The starting design was a helical minibinder of 94 residues, seated against a helix of its target, a protein adenylyltransferase, and against the loop leading into that helix. All structures and changes in binding described here were computed from predicted interfaces, and none was measured.

Target sequence: MKTLNKMKAQLEMLKPLLKEKFEVETIGVFGSYSRGEQTKKSDVDVLVVFSEDAHVGFFKFLELEEFLSQKIGVKVDLVTKDALKPMLKERILKEIVYA

Starting binder sequence: SRLRRAARELRRLIEEISDPSVARRRSRREFRRELLRIFAEIFAEDPELARRADEAANRAVGRIPRSLSSEEYRRAFIRVLRILLEIVERELRR

This is the structural model for those sequences.
Amino acid sequence: MKTLNKMKAQLEMLKPLLKEKFEVETIGVFGSYSRGEQTKKSDVDVLVVFSEDAHVGFFKFLELEEFLSQKIGVKVDLVTKDALKPMLKERILKEIVYA
Amino acid sequence: SRLRRAARELRRLIEEISDPSVARRRSRREFRRELLRIFAEIFAEDPELARRADEAANRAVGRIPRSLSSEEYRRAFIRVLRILLEIVERELRR
Repeated sequence: MKTLNKMKAQLEMLKPLLKEKFEVETIGVFGSYSRGEQTKKSDVDVLVVFSEDAHVGFFKFLELEEFLSQKIGVKVDLVTKDALKPMLKERILKEIVYA
Repeated sequence: SRLRRAARELRRLIEEISDPSVARRRSRREFRRELLRIFAEIFAEDPELARRADEAANRAVGRIPRSLSSEEYRRAFIRVLRILLEIVERELRR
């Protein structure tokens, strides 16, 4: 079972590529993996913030999610900060672990 | 042609996913991967057309469904496929 620390290290190594190819400014892990509650079947919840002038649309976002899933080896559920429901935003931001 | 092949594939996928019994044969991830493959094939050498298609899809369904029911996901996928098909058919008429 993959751990939060291992995922964080993998994301840290990927950050230059994520910025260059996908315009990612900030990336973090939240949800069950950040709380240590994951199972072998758990998706990993990943939050991204793109650069201010980013042009990341529907297909590029799907490509990024698939790329991260492949590199991490666990299914990634990718979200943006502005897409978080207001009720969940405070909780997620308290538990998120940034790479 | 590449566009004619893409149109045939898009029509076939729309037909497939429109039948709920058939649509259950593929996982959400499998549908997303197929959509990415078709997008790449259709628009590989036309960055401007790809950008227009990407923007149109984003406007219609947003970035990615997060907590969609199976039916909501299916409807969103159909909307994206129809947008791509309309774009391809318009290009074929030029």

The binder's third, fourth and fifth helices gathered around the target's Phe58 and Phe59. Binder residues Leu35, Ala57 and Val80 touched both rings, Val61 touched the former, and Phe39 and Leu84 the latter. Where the target helix began, the binder's Asp54 and Arg63 formed hydrogen bonds to the backbone. Farther along, binder Leu36 rested on target Leu62 and Glu63, while binder Arg32 and Arg33 paired with target Glu65 and Glu66, respectively. Each trial was compared with its parent, the best design up to that point.

The first trial made Arg63→Leu in a binder loop, where the arginine had hydrogen-bonded to the backbone of target Val56 and leaned on target Phe61. The mutation was predicted to be neutral and was not kept. Leucine retained the ring contact but lost the hydrogen bond, and binder Arg66 gained a salt bridge with target Asp45, which may have offset the loss.

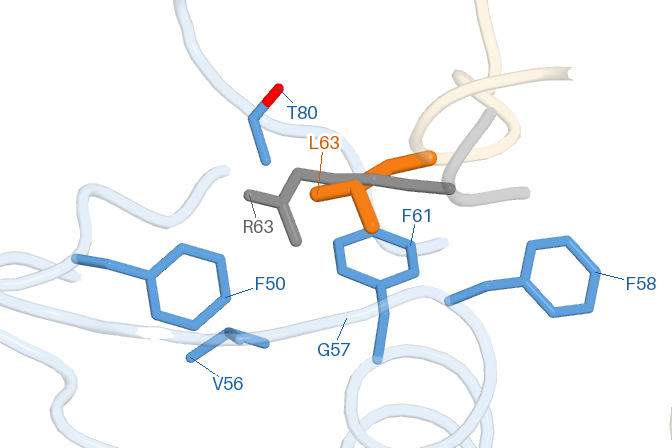
Binder Arg63→Leu, with the old side chain in gray, the new one in orange, and target residues including Val56, Gly57 and Phe61 in blue. Only one of the repeated predictions is pictured each time, with dashes for its possible hydrogen bonds; the text follows the consensus of the predictions, so the two can differ.

Next came Phe39→Tyr in the binder's third helix, at a ring that lay against target Phe59. This was predicted to stabilize the complex, and the variant became the parent. Tyrosine touched the same target residue, and its hydroxyl showed no new bond, so the contacts did not explain the gain. A ring with a polar tip may simply have suited the edge of a hydrophobic patch.

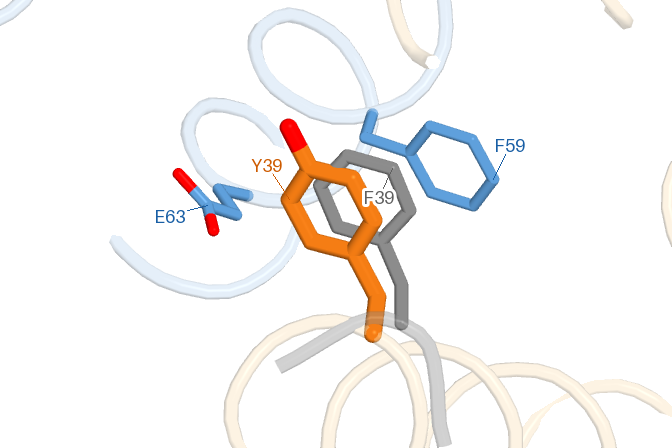
Binder Phe39→Tyr beside target Phe59 and Glu63.

Asp54→Phe replaced a residue of the binder's fourth helix that, in this parent, hydrogen-bonded to the target backbone from Gly57 through Lys60. The variant was predicted to bind far worse, and it could not be placed reliably on the target. The first turn of a helix exposes backbone NH groups that a carboxylate can cap. Phenylalanine probably removed that cap while adding bulk at a point of close approach.

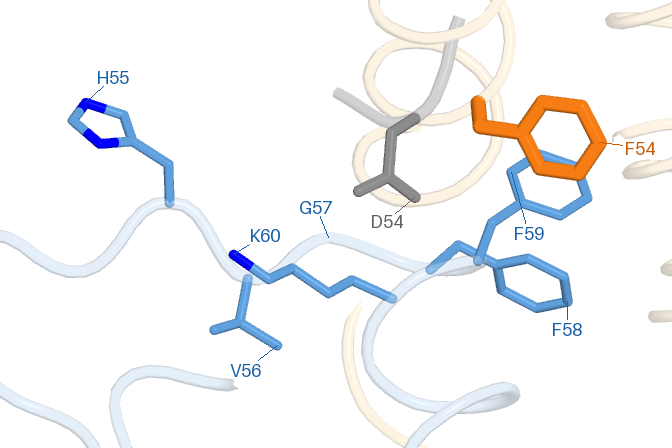
Binder Asp54→Phe, overlaid on the parent's pose, with target residues His55 through Lys60.

Arg63→Leu was then tried on the Tyr39 parent, whose arginine reached the backbone of target Val56 and Gly57 and touched target Phe61. The change was predicted to be harmless, though it offered no reason to replace the parent. Leucine stayed on that ring, while binder Val61 gained contact with target Phe58 and binder Arg66 with target Val79. The extra packing may have balanced the missing hydrogen bonds.

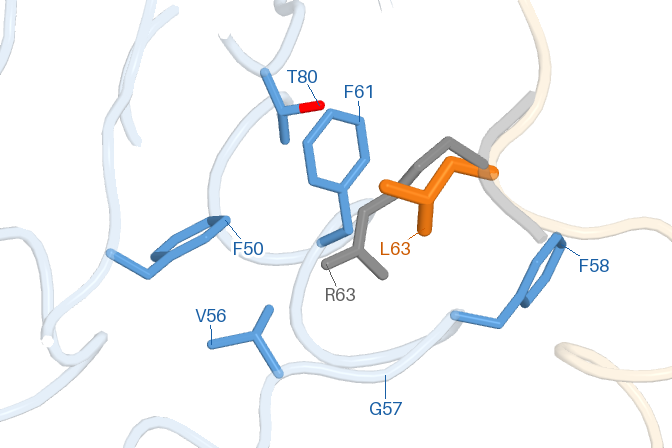
Binder Arg63→Leu near target Val56, Gly57, Phe58 and Phe61.

In the binder's fifth helix, Leu84→Trp enlarged a side chain that met target Phe59. It was predicted to be highly deleterious, and no dependable binding arrangement emerged. Several binder side chains already surrounded that target ring, so there was probably too little room for an indole.

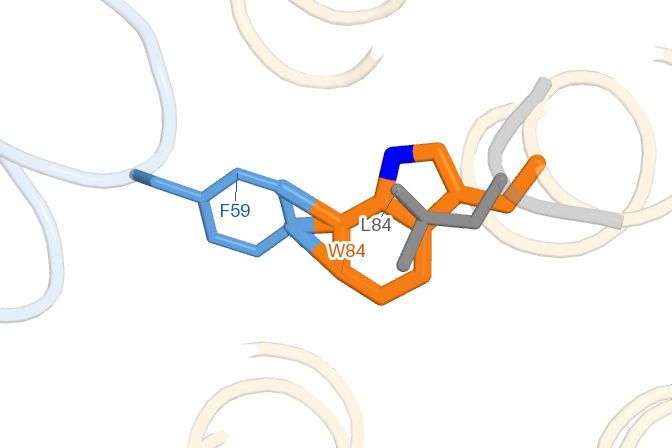
Binder Leu84→Trp next to target Phe59.

Asn58→His altered a residue of the binder's fourth helix that sat over target Gly57. The mutation was predicted to be helpful and was carried forward. Histidine kept the glycine contact, and new contacts appeared between binder Arg29 and target Lys75 and between binder Val61 and target Phe58. Glycine leaves its backbone exposed, and a flat imidazole ring may have covered that surface better than the smaller amide.

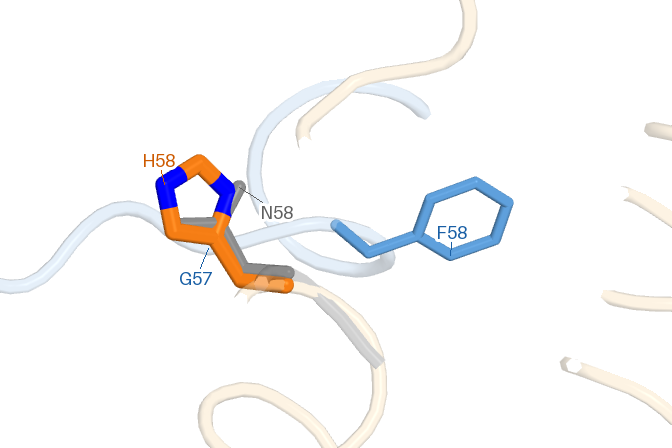
Binder Asn58→His beside target Gly57 and Phe58.

The following trial combined Arg66→Ser/Leu84→Phe. The binder's loop arginine had formed salt bridges with target Glu65 and Asp77, and its leucine had touched target Phe59. The double mutant was expected to be a weaker binder and was set aside. Serine only grazed target Glu65, Asp77 and Leu78, while the new phenylalanine remained on target Phe59. Binder Asp54 also lost its bonds to target Gly57 and Lys60, and binder Ala57 parted from target Phe59. Lost charge pairing or added crowding could have been responsible, but this trial could not separate them.

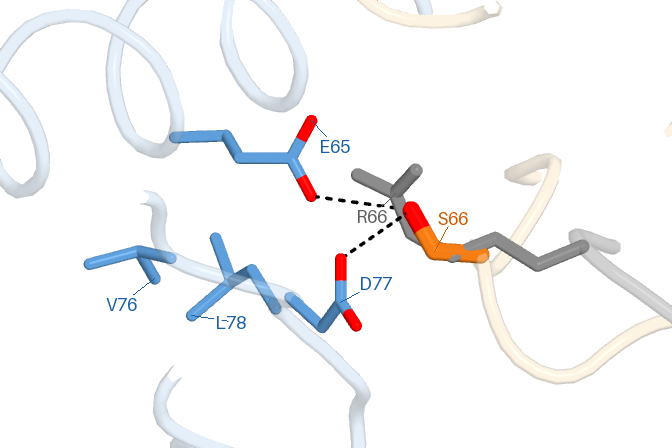
Binder Arg66→Ser with target Glu65, Val76, Asp77 and Leu78.

Another pair, Arg24→Ala/Pro65→Thr, changed positions in the binder's second helix and in a loop, neither in lasting contact with the target. Together they were predicted to be beneficial, and both entered the parent. The new residues made no stable contact either, but the backbone of binder Asp54 gained a hydrogen bond to the backbone of target Phe58. The effect was presumably indirect, perhaps a small adjustment in how the binder settled, and neither mutation could be credited alone.

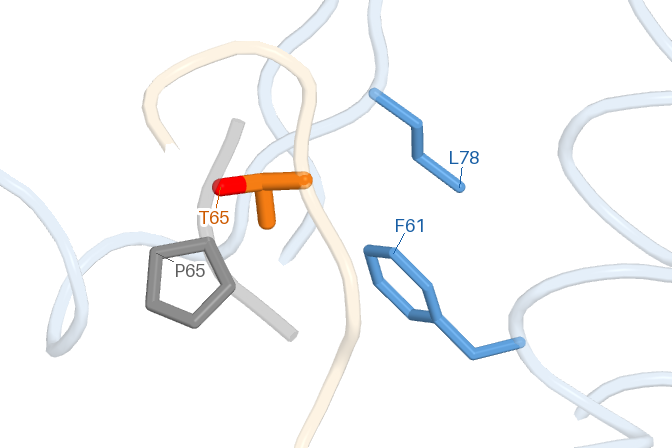
Binder Pro65→Thr with target Phe61 and Leu78.

Val80→Ile added a carbon to a side chain in the binder's fifth helix that touched target Phe58 and Phe59. This was predicted to destabilize the complex, so valine stayed. Isoleucine still met both rings, but binder Arg33 no longer packed against target Glu66. In a closely fitted pocket, even this small addition may have nudged the neighboring helices.

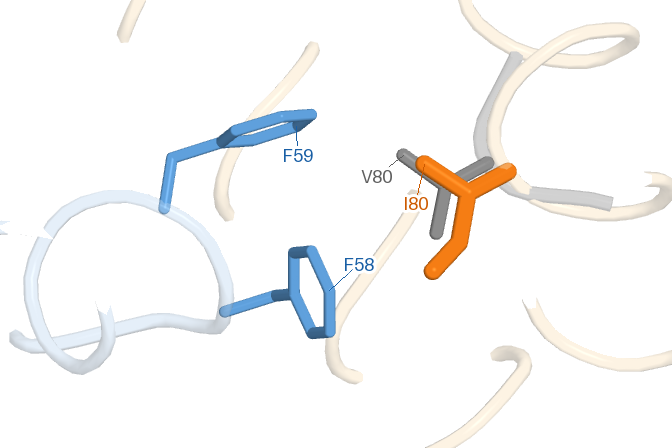
Binder Val80→Ile against target Phe58 and Phe59.

Asp54→Met returned to the binder aspartate that lay against the start of the target helix and bonded to its backbone from Gly57 through Lys60. The variant was expected to be a far weaker binder, and its position on the target was left uncertain. Methionine is flexible, yet it fared much as phenylalanine had, which suggested that the missing carboxylate mattered more than the shape of its replacement.

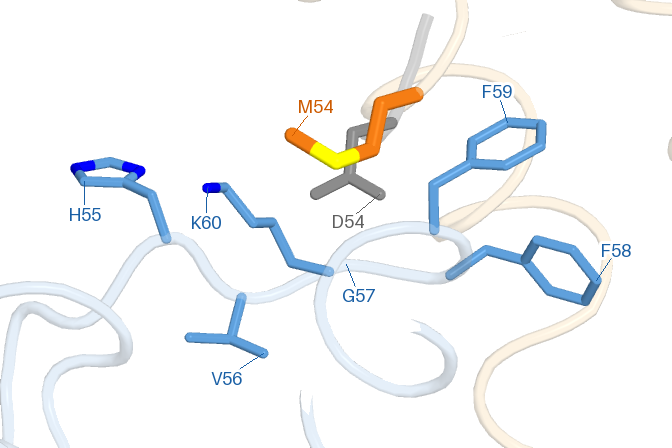
Binder Asp54→Met, superimposed on the parent's pose, with target residues His55 through Lys60.

Arg66→Leu changed the binder loop residue that now formed a salt bridge with target Asp43 and rested on target Asp77. It was predicted to be harmful and was dropped. Leucine preserved the contact with target Asp77 but could not pair with a charge. The arginine's partners varied between models, so its value probably lay in offering a flexible positive charge to a broadly acidic patch.

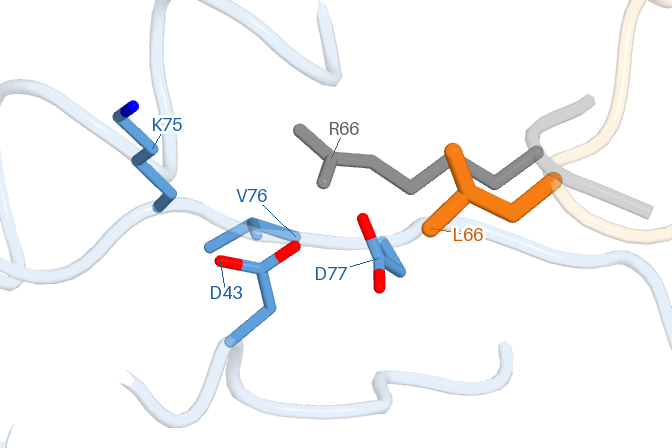
Binder Arg66→Leu with target Asp43, Lys75, Val76 and Asp77.

His58→Asn restored the binder's original residue where histidine had been covering target Gly57. The reversion was predicted to bind worse, and histidine was retained. Asparagine touched the glycine and even bonded to the backbone of target Phe58, but the binder shifted. It gained contacts with target Phe61, Glu65 and Asp82, while its Asp54 lost the bonds to target Gly57 and Lys60 and the backbone-to-backbone bond with target Phe58. The new contacts apparently did not repay the disturbance to the helix cap.

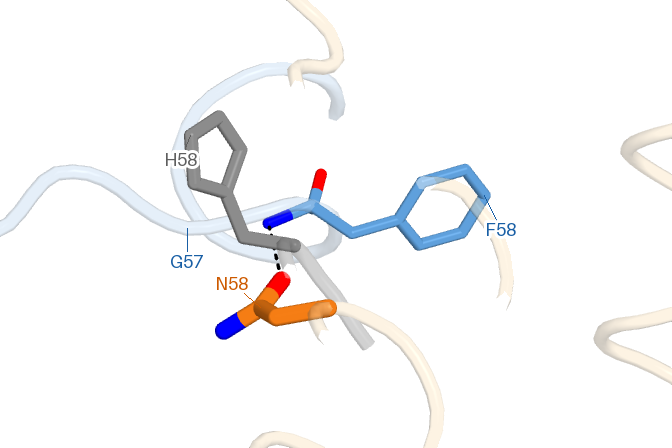
Binder His58→Asn beside target Gly57 and Phe58.

In the binder's fourth helix, Ala57→Ile enlarged a small residue lying against target Phe58 and Phe59. The mutation was predicted to be neutral, leaving the parent unchanged. Isoleucine touched both rings and binder Arg63 gained a backbone bond to target Gly57, but binder Val61 lost contact with target Phe58. The larger side chain seemed to trade one contact for another.

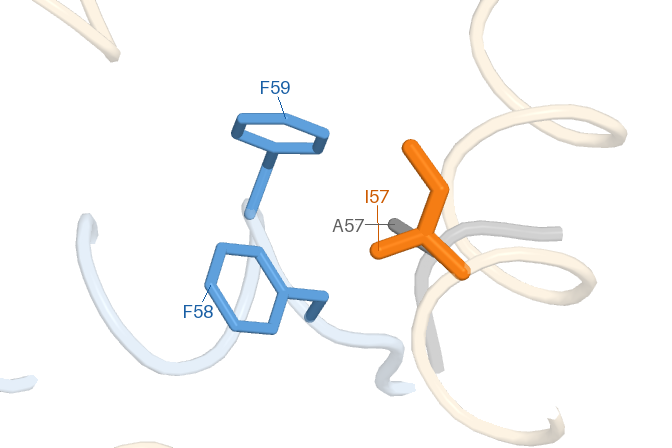
Binder Ala57→Ile against target Phe58 and Phe59.

Gly62→Glu placed a charged side chain at a binder loop position that had only brushed target Phe58. It was predicted to destabilize the complex greatly. The glutamate found no consistent partner. Binder Ile64 gained contact with target Phe61, but binder Asp54 lost the same bonds as in the histidine reversion. Glycine can adopt backbone angles that are unfavorable for other residues, so it may have allowed a turn that positioned the fourth helix.

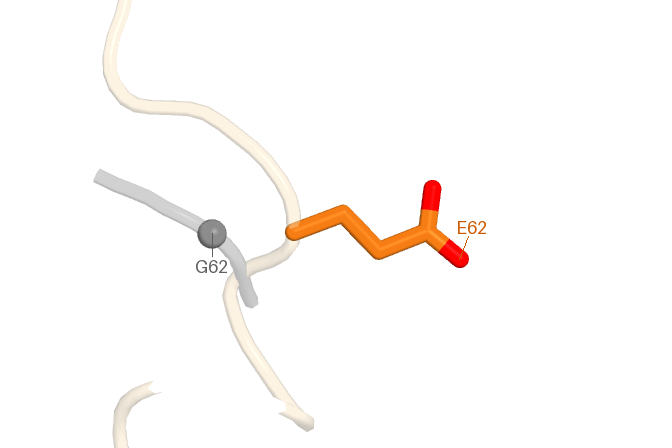
Binder Gly62→Glu, with the parent laid onto the variant's pose and no target residue near enough to be drawn.

Arg32→Val shortened a residue of the binder's third helix that had touched target Leu62 and formed a salt bridge with target Glu65. The variant was expected to be a stronger binder and became the parent. Valine gave up the salt bridge but kept the leucine contact, while binder Leu36 reached target Phe59 and binder Arg63 bonded to the backbone of target Gly57. Exposed salt bridges often contribute little, and a compact nonpolar side chain may have let the helix sit more snugly.

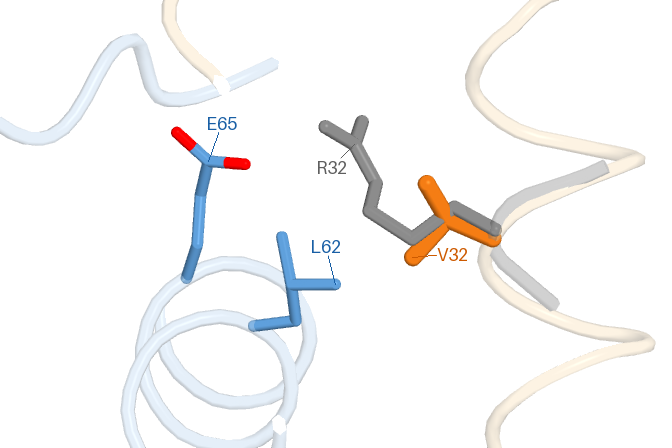
Binder Arg32→Val near target Leu62 and Glu65.

On this parent, Arg63→Leu again replaced the binder arginine that bonded to the backbone of target Val56 and Gly57 and lay on target Phe61. Here it was predicted to be deleterious and was not adopted. Leucine held only the ring contact, and binder Leu36 lost touch with target Phe59. Unlike in the earlier attempts, no new contacts appeared elsewhere, which may explain why the same mutation now carried a cost.

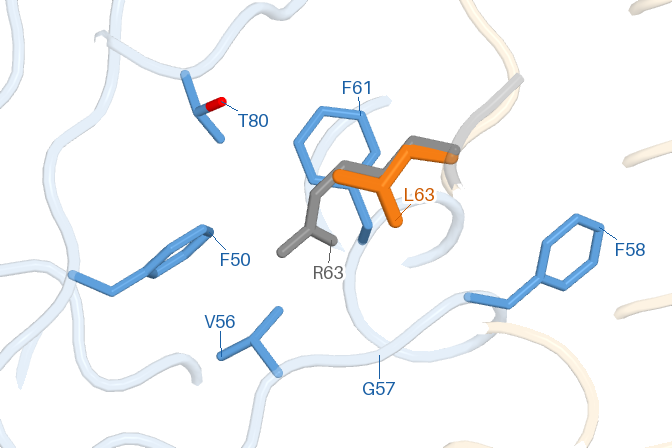
Binder Arg63→Leu among target residues including Val56, Gly57 and Phe61.

Ser67→Gly removed a binder loop side chain that had no persistent contact with the target. The variant was predicted to bind worse, so serine stayed. Glycine likewise had no regular partner, but the recently gained contacts of binder Leu36 and Arg63 disappeared, as did the backbone-to-backbone bond between binder Asp54 and target Phe58. A more flexible loop may have held the interface less precisely.

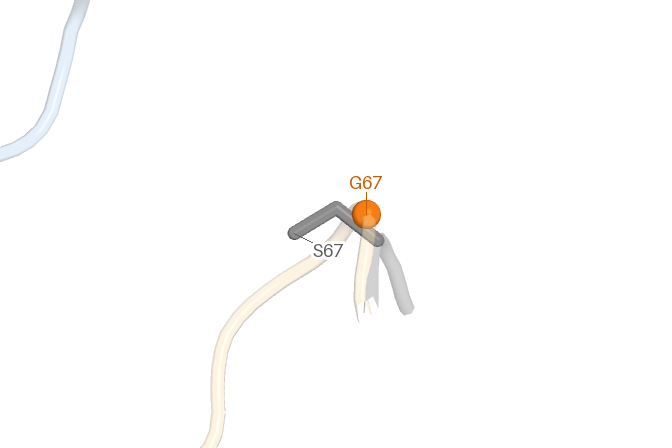
Binder Ser67→Gly, with no target residue close enough to be shown.

Leu35→Tyr put an aromatic ring in the binder's third helix, where leucine had nestled against target Phe58 and Phe59. The mutation was predicted to be very harmful, and the variant had no trustworthy placement on the target. Tyrosine was probably too large for this site, or its hydroxyl was buried without a partner.

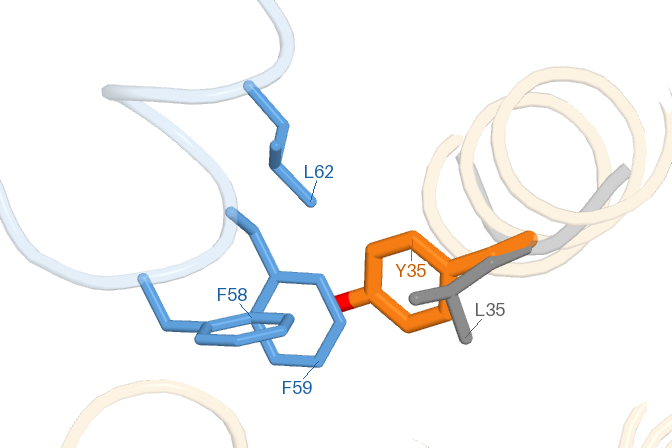
Binder Leu35→Tyr, overlaid on the parent's pose, with target Phe58, Phe59 and Leu62.

The best design overall carried Arg24→Ala/Arg32→Val/Phe39→Tyr/Asn58→His/Pro65→Thr. It was predicted to bind far better than the starting design, and its interface was modelled with confidence.

Final binder sequence: SRLRRAARELRRLIEEISDPSVAARRSRREFVRELLRIYAEIFAEDPELARRADEAAHRAVGRITRSLSSEEYRRAFIRVLRILLEIVERELRR

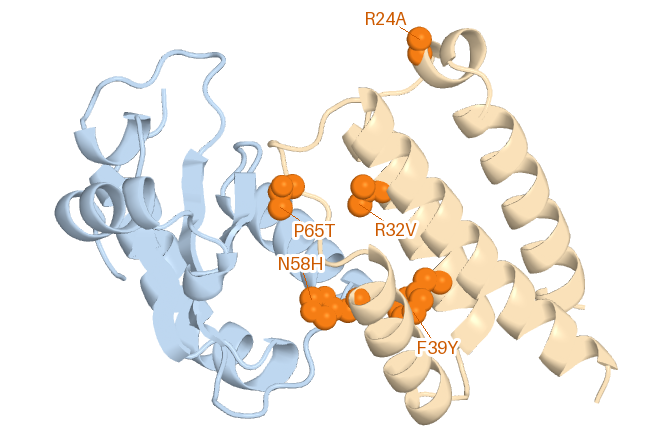
The whole final complex, with the target in pale blue, the binder in pale orange, and side chains that differ from the start as orange spheres.

Taken together, the predictions favored a binder that enclosed the target's Phe58 and Phe59 in closely fitted nonpolar side chains and capped the start of their helix. On the binder, this meant aspartate at position 54 for the cap, with Leu35, Val80 and Leu84 around the rings, supported by Leu36 and Val61. Binder position 57 accepted alanine or isoleucine. Tyrosine was preferred to phenylalanine at binder position 39, histidine to asparagine at 58, over target Gly57, and valine to arginine at 32, against target Leu62.

In the binder loop, the predictions favored Arg63 for bonding to the target backbone and Arg66 for pairing with nearby acids, which in the final model were target Asp45 and Asp77. They also favored keeping binder Gly62 and Ser67, and adding Ala24 and Thr65 as a pair, although these had little or no direct contact. The changes to avoid, by the same predictions, were nonpolar replacements for the capping aspartate or the loop arginines, extra bulk at binder positions 35, 80 and 84, and loop mutations that loosened the cap's hydrogen bonds.